The target was the bacterial preprotein translocase subunit SecD, or possibly one domain of it. The site was a short loop, the helices on either side of it, and part of another helix nearby.

Target sequence: MKACDILPDGVERGDFKGVEVRKGTVGAFLANARVCLDPQAPAQAVAVARQDIQEALPALNALGLFEVLQVRDPALRAWMRDSGATGC

Starting antibody Fv: VH: EVQLVQSGAEVKKPGASVKVSCKASGYTFTDYAMHWVRQAPGQGLEWIGGIYVIFGSAKYRRKFQGRVTMTADTSTSTVYMELSSLRSEDTAVYYCTRIGDFGYNTFFDYWGQGTLVTVSS VL: DVQVTQSPSSLSASVGDRVTITCRSSQSIVSQYGYTDLSWYLHKPGKAPQLLIYGVSLRASGVPDRFSGSGSGTDFTLTISSLQPEDFATYYCLQTAKSPFTFGQGTKVEIK

Predicted structure:
């Protein structure tokens, strides 16, 4: 199965267990997680990245990302679990 | 009022280790990274590294990699910097400093009072 | 690594003089967030450094408006429009756009 079989070109969103999920949700999560772990990042960038992760949790849970993968950093994993990530 | 209060001066012999503390108050400790900067006698300011305190993730300048460890205790709002295998050239005033709160610029807005570490035989 | 060079290394001036300190980076200091990350600090013996300017030209809270920053590309300037007795200090620029963070070597300002 290729990425275009899940979300074709020109389609920005898909349904996953009744949750609408935007194209790029996993990529954005990875980018935001790297900002959260970077002590050289500006304070506002970290604040936005944390908020964006929290807002993406319903979509990440619907994709079942953490049923297959685990966040390696244990403090980030615990914070996400406390923020509502399932299976993290 | 943001305050960063550091531990007192230390005198060490070459080969020893030193652990300097920096206690923060007046802000949400877990929202900000803490960095360390030093100044040797007659020298300029030198960046050592930083830690993002909520996750304990740290980055160090390469010349200190392997000799420096930064940790945080969120229950006491305190950051620690430990420097091992001390040499005479590590004699310096060590400052903790916070990443600033304004926008997407990176800068140091508040500084601790400094901790003199003297390494002598 | 980004090298940051200040000029001059030291200067002497009288109260009321306009003082200009320059800072030159060896490469562009635009961060991954699209901002030029150059800041200026004042450091007096026995005291902590104090932030003056961040983001090239933004004055920190409580800093007198006689302090101003400017510049673009690799060339940056701190200007003190009318030097005061309390401005005797060493001044440092800092780039924070690239790792490692690097300070200029400092500029010592002495009052005649």
């Amino acid at each position: 199965m290729k990425a275009c079989d899940i979300l074709p070109d020109g389609v920005e969103r898909g349904d996953f267990k009744g949750v609408e999920v935007r194209k790029g949700t996993v990529g954005a999560f990875l980018a935001n997680a790297r900002v959260c772990l970077d002590p050289q990042a500006p304070a506002q960038a970290v604040a936005v990245a944390r908020q964006d992760i929290q807002e993406a949790l319903p979509a990440l849970n619907a994709l079942g990302l953490f049923e297959v993968l685990q966040v390696r950093d244990p403090a980030l994993r615990a914070w996400m679990r406390d923020s509502g990530a399932t299976g993290c | 009022e943001v305050q960063l209060v550091q531990s007192g001066a230390e005198v060490k012999k070459p080969g020893a280790s030193v652990k300097v503390s920096c206690k923060a108050s007046g802000y949400t400790f877990t929202d900000y990274a803490m960095h360390w900067v030093r100044q040797a006698p007659g020298q300029g300011l030198e960046w050592i590294g930083g830690i993002y305190v909520i996750f304990g993730s740290a980055k160090y300048r390469r010349k200190f990699q392997g000799r420096v460890t930064m940790t945080a205790d969120t229950s006491t709002s305190t950051v620690y910097m430990e420097l091992s295998s001390l040499r005479s050239e590590d004699t310096a005033v060590y400052y903790c400093t916070r990443i600033g709160d304004f926008g997407y610029n990176t800068f140091f807005d508040y500084w601790g009072q400094g901790t003199l570490v003297t390494v002598s035989s | 690594d980004v090298q940051v060079t200040q000029s001059p290394s030291s200067l002497s001036a009288s109260v009321g003089d306009r003082v200009t300190i320059t800072c030159r980076s060896s490469q562009s200091i635009v961060s991954q967030y699209g901002y030029t990350d150059l800041s200026w600090y004042l450091h007096k013996p026995g005291k902590a450094p104090q932030l003056l300017i961040y983001g090239v030209s933004l004055r920190a809270s409580g800093v007198p408006d006689r302090f101003s920053g400017s510049g673009s590309g690799t060339d940056f300037t701190l200007t003190i429009s009318s030097l005061q007795p309390e401005d005797f200090a060493t001044y440092y620029c800092l780039q924070t756009a690239k790792s490692p963070f690097t300070f200029g070597q400092g500029t010592k300002v002495e009052i005649k």

Antibody residues are labelled HC (heavy chain) or LC (light chain) and numbered sequentially along each chain; unlabelled residues belong to the target. All structures and outcomes here were computed, so treat them as plausible predictions that no experiment has checked. Each design was built on the running best, initially the starting Fv, and compared with it.

The first design changed Y to F at HC position 104 and F to Y at LC position 101. HC Y104 had rested against Q44 and A45, and LC F101 against Q40. The pair was predicted to be deleterious. No reliable pose emerged, and the effect of removing one hydroxyl could not be separated from that of adding the other.

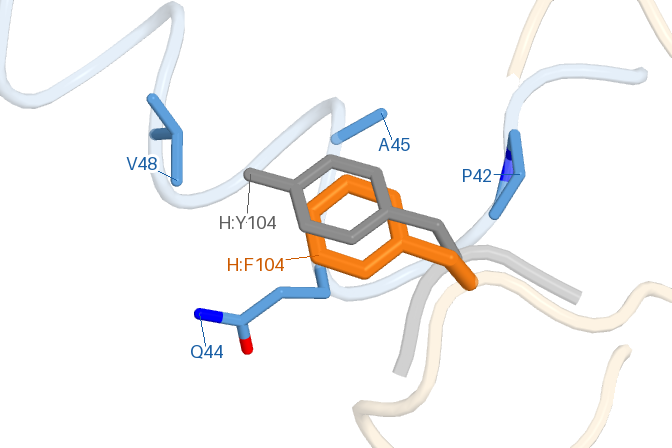
Y to F at HC position 104 near Q44 and A45, with the old side chain gray, the new one orange and the target blue. Only one of the repeated predictions is pictured each time, with dashes for its possible hydrogen bonds; the text counts only contacts that most of the models share.

Next came Y to Q at LC position 33, where the ring lay against P42 and A45, with S to Q at LC position 99, which hydrogen-bonded to Q40. This design scored far below the running best. Its placement was uncertain, and either edit could have been responsible.

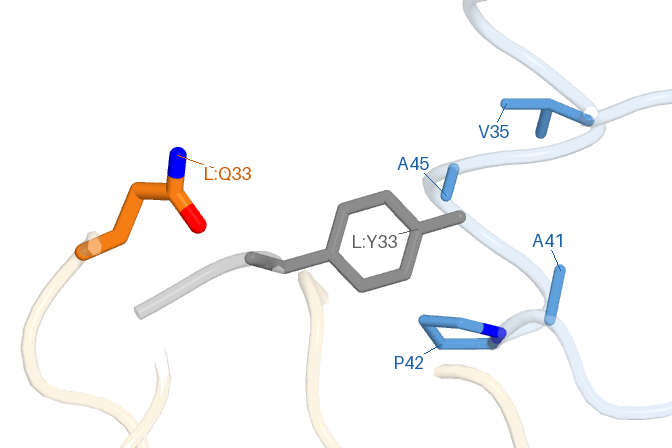
Y to Q at LC position 33, overlaid on the earlier pose near P42 and A45.

K to I at HC position 59 replaced a lysine that formed a salt bridge with D38 and touched P39 and Q40. It was expected to reduce affinity. The new contacts were unresolved, but losing a positive charge beside D38 was a plausible cause.

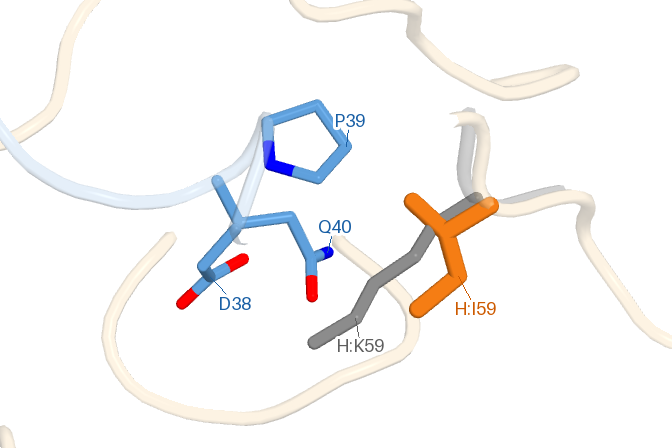
K to I at HC position 59, beside D38, P39 and Q40.

G to N at HC position 103, which grazed P42 and Q44, was paired with Y to L at LC position 33, over P42 and A45. The design was predicted to bind much more weakly, with no dependable pose to show why.

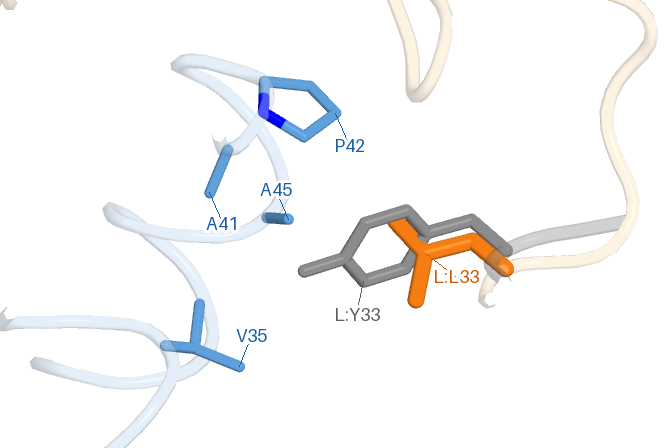
Y to L at LC position 33, near A41, P42 and A45.

Y to I at LC position 33 changed that same contact with P42 and A45 on its own. It was predicted to be strongly deleterious. The pose was uncertain, but aromatic rings stack well on proline, and a short, branched side chain probably could not cover P42 as well.

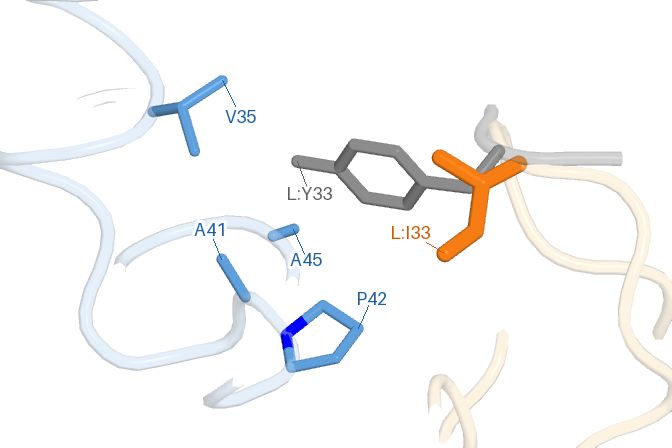
Y to I at LC position 33, near A41, P42 and A45.

G to V at HC position 50 added a side chain where glycine had just brushed P39. The design scored far below the running best and could not be placed reliably. There may have been no room for valine so close to the target loop.

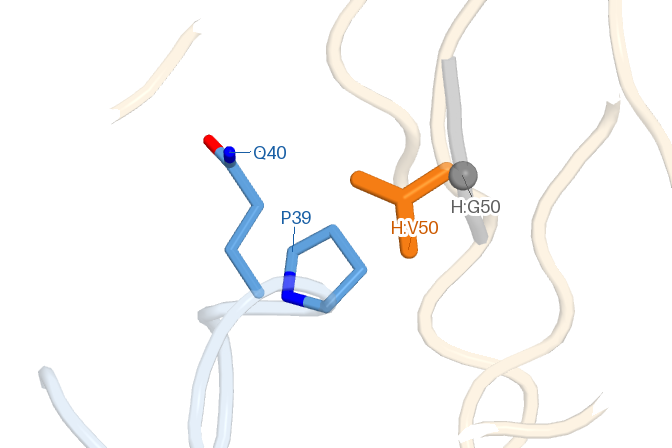
G to V at HC position 50, overlaid on the earlier pose near P39 and Q40.

Another design combined H to Y at HC position 35 with G to L at HC position 103. The histidine had hydrogen-bonded to the P39 backbone and touched Q40, while the glycine skimmed P42 and Q44. Together they were expected to reduce affinity sharply. Both added bulk, so crowding was possible, though no trustworthy pose showed it.

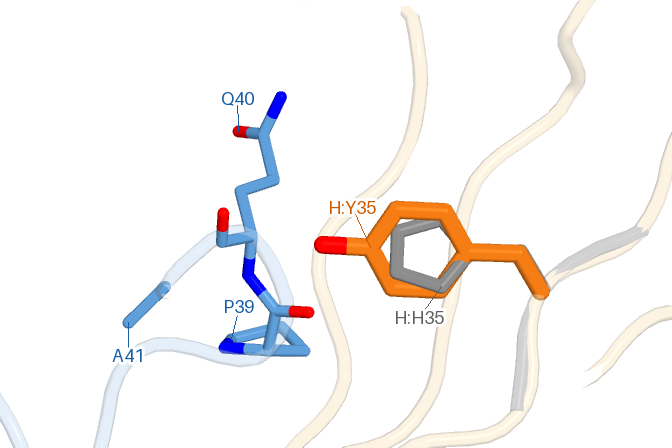
H to Y at HC position 35, overlaid on the earlier pose near P39, Q40 and A41.

Y to L at LC position 33 was then made alone, removing the ring from P42 and A45. It was predicted to bind more weakly, again without a settled pose. The loss was consistent with a preference for a ring here. It was also milder than in the earlier pair, suggesting that asparagine at HC position 103 had carried its own cost.

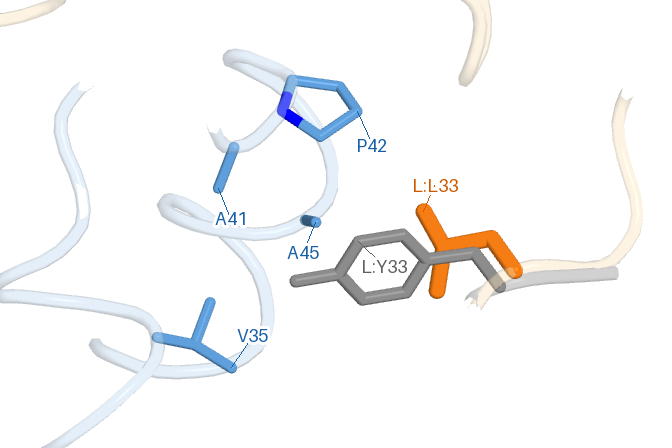
Y to L at LC position 33, with V35, A41, P42 and A45.

S to R at HC position 57 came with G to Y at HC position 100. The serine had touched L37 and hydrogen-bonded to its backbone, whereas the glycine scarcely reached A43. The combination was predicted to be strongly deleterious. Its geometry was unclear, and either large replacement might have obstructed a close approach.

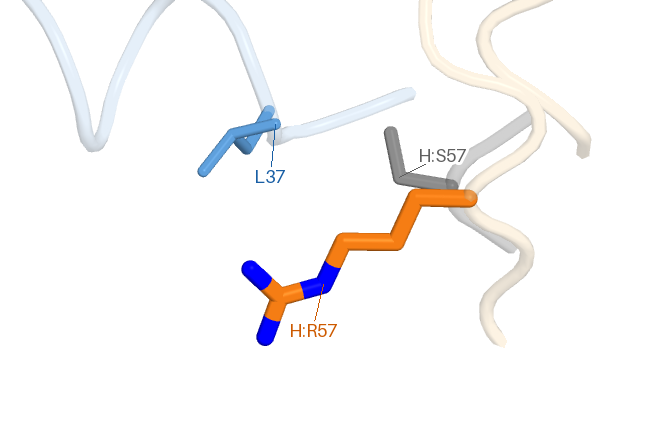
S to R at HC position 57, overlaid on the earlier pose beside L37.

Y to M at HC position 32, which had no consistent target contact, accompanied F to L at HC position 55, which nestled among C36, L37, A75, L76 and W79. The pair was predicted to be neutral and was not kept. HC L55 retained only A75, while HC M32 reached A43. A gain may have offset a loss, or both edits may have mattered little.

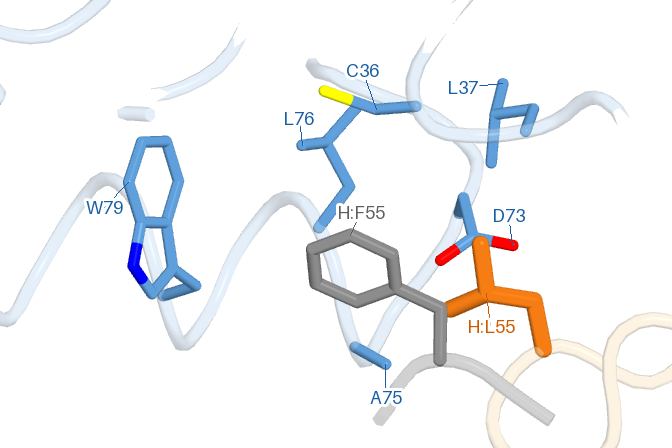
F to L at HC position 55, near C36, L37, A75, L76 and W79.

Y to R at HC position 52 replaced a tyrosine that contacted C36, P39 and V46 and hydrogen-bonded to R50. This was expected to enhance affinity, and the design became the running best. HC R52 still lay against P39 and V46 but now hydrogen-bonded to the backbone of D38 and A41. Arginine offers several hydrogen-bond donors, which likely suited the loop's carbonyls.

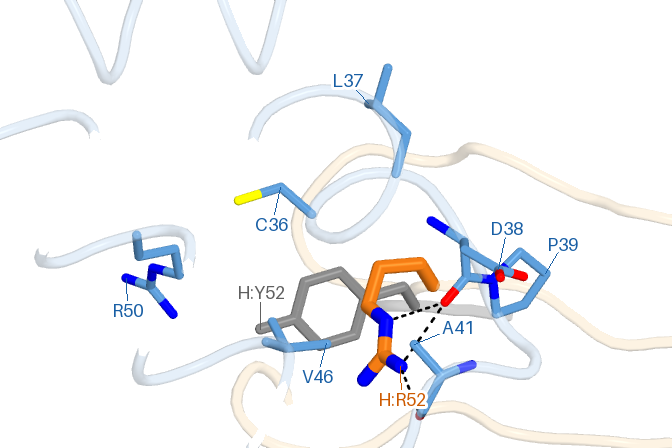
Y to R at HC position 52, with D38, P39, A41, V46 and R50.

With HC R52 carried forward, S to Q at LC position 99 lengthened a hydrogen-bond partner of Q40. The design scored below the running best. The glutamine kept that bond and pressed against Q40, but HC K59 lost its own Q40 contact, so the longer side chain may have disturbed a snug arrangement.

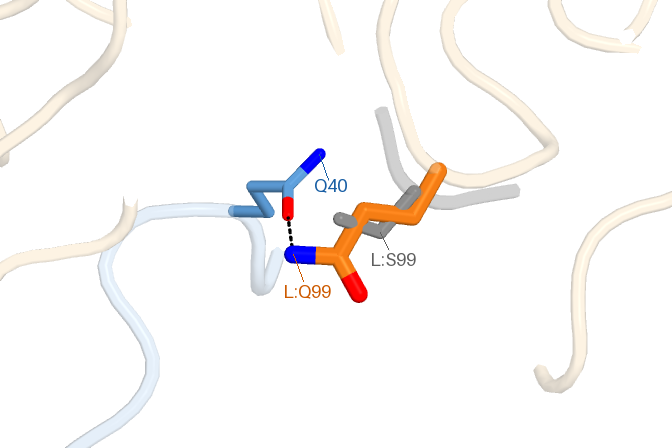
S to Q at LC position 99, beside Q40.

F to Y at HC position 55 added a hydroxyl to the ring among C36, L37, A75, L76 and W79. It was predicted to be deleterious. The tyrosine gained a hydrogen bond to R50 but no longer touched W79. The bond probably did not repay the cost of bringing a polar group into a hydrophobic patch.

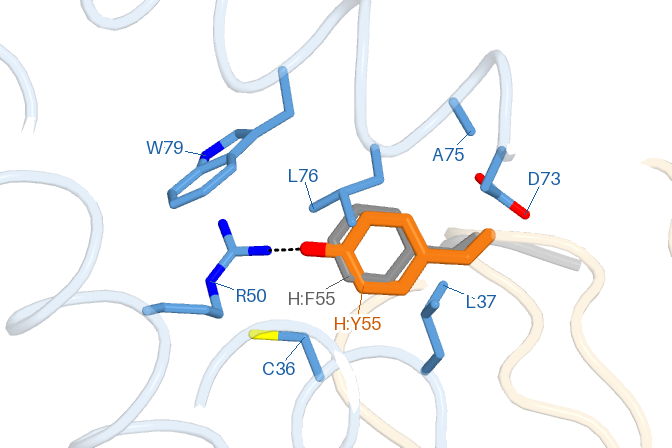
F to Y at HC position 55, near C36, L37, R50, L76 and W79.

Y to W at LC position 33 enlarged the ring over P42 and A45. The edit was predicted to be neutral and was not retained. Tryptophan preserved both contacts and added A41, suggesting that an aromatic face mattered more than extra area.

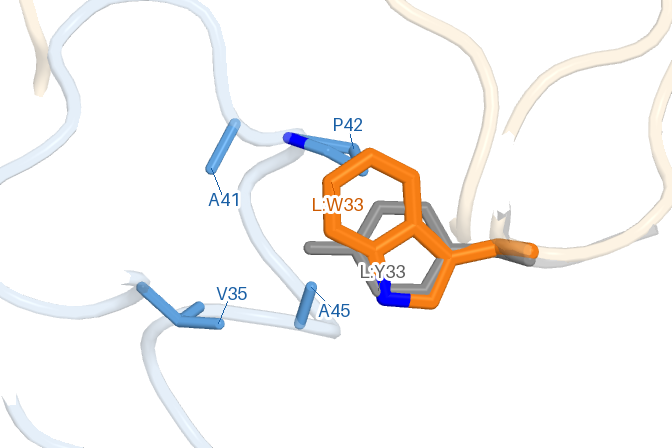
Y to W at LC position 33, near A41, P42 and A45.

D to Y at HC position 101 replaced an aspartate in only faint contact with A43. The design was predicted to bind more weakly. Yet the tyrosine settled against A43, and HC Y104 and HC T106 both reached P42, so the contacts did not explain the result.

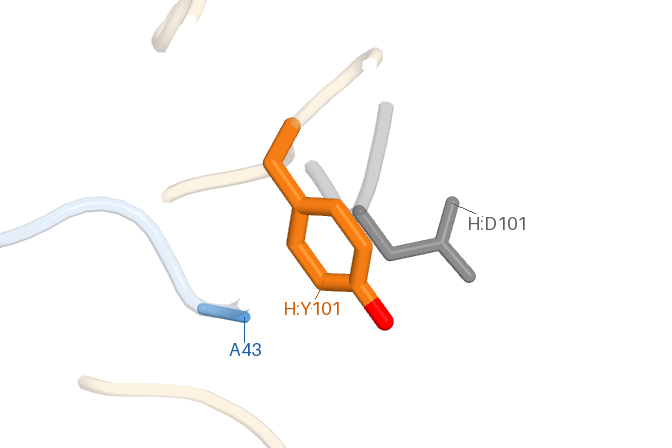
D to Y at HC position 101, beside A43.

I to W at HC position 99 enlarged a residue that only grazed P39 and A41. It was predicted to be beneficial and joined the running best. The tryptophan met Q40 and hydrogen-bonded to the A41 backbone. HC D101 also engaged P42 and A43, bonding to the latter's backbone, although HC H35 lost contact with Q40. A fuller fit around the loop was the likely benefit.

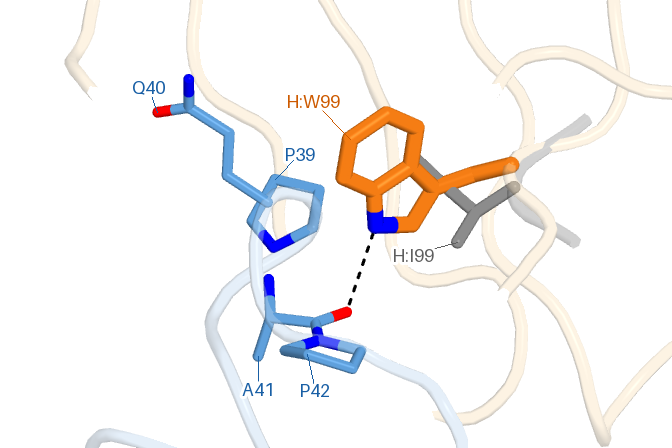
I to W at HC position 99, with P39, Q40, A41 and P42.

On that background, A to T at HC position 58, which brushed P39, was combined with W to L at HC position 99, which touched Q40 and bonded to A41. The design was predicted to bind more tightly and became the running best. Leucine gave up the A41 bond but stayed against Q40, and HC H35 regained its Q40 contact. HC T58 still only skimmed P39. The smaller leucine may have let HC H35 share Q40, though neither edit was tested alone.

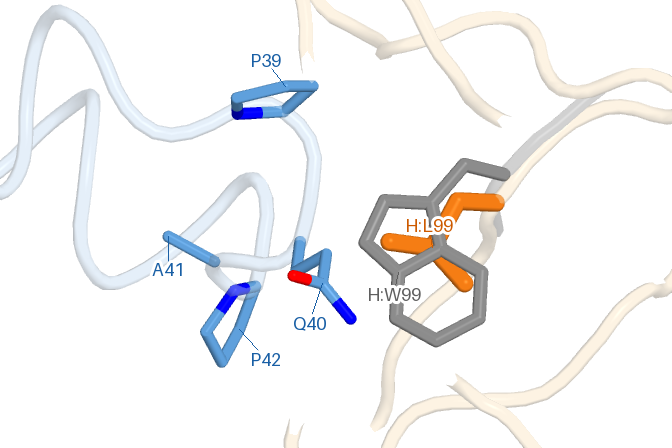
W to L at HC position 99, with P39, Q40, A41 and P42.

That design was the best overall. It differed from the start by HC R52, HC T58 and HC L99, scored far above it, and had a confidently modelled interface.

Final Fv: VH: EVQLVQSGAEVKKPGASVKVSCKASGYTFTDYAMHWVRQAPGQGLEWIGGIRVIFGSTKYRRKFQGRVTMTADTSTSTVYMELSSLRSEDTAVYYCTRLGDFGYNTFFDYWGQGTLVTVSS VL: DVQVTQSPSSLSASVGDRVTITCRSSQSIVSQYGYTDLSWYLHKPGKAPQLLIYGVSLRASGVPDRFSGSGSGTDFTLTISSLQPEDFATYYCLQTAKSPFTFGQGTKVEIK

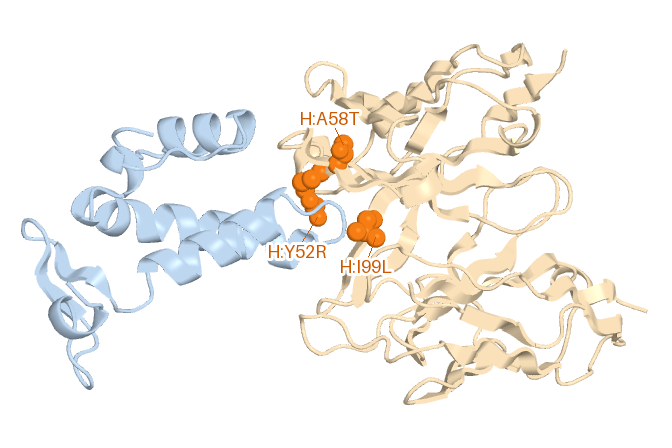
The final complex, with the target pale blue, the Fv pale orange and side chains that differ from the start as orange spheres.

The predictions favored a binder that closely enclosed the loop from D38 to P42 and hydrogen-bonded to the backbone in and around it. HC R52 did so at D38 and A41, HC H35 at P39, HC S57 at L37, and HC D101 at A43 and Q44. Q40 was surrounded by HC H35, HC W47, HC L99, LC F101 and the small, polar LC S99. The predictions also favored a hydrophobic side chain able to reach Q40 at HC position 99, an aromatic ring over P42 at LC position 33, and a nonpolar side chain at HC position 55. Lysine was preferred to isoleucine at HC position 59, although its salt bridge was absent from the final model.

The edits to avoid, by these predictions, were aliphatic replacements at LC position 33, a hydroxyl on HC F55, and added bulk at HC G50, HC D101, LC S99 and probably HC G103. Extra contacts alone were no guarantee of better predicted affinity.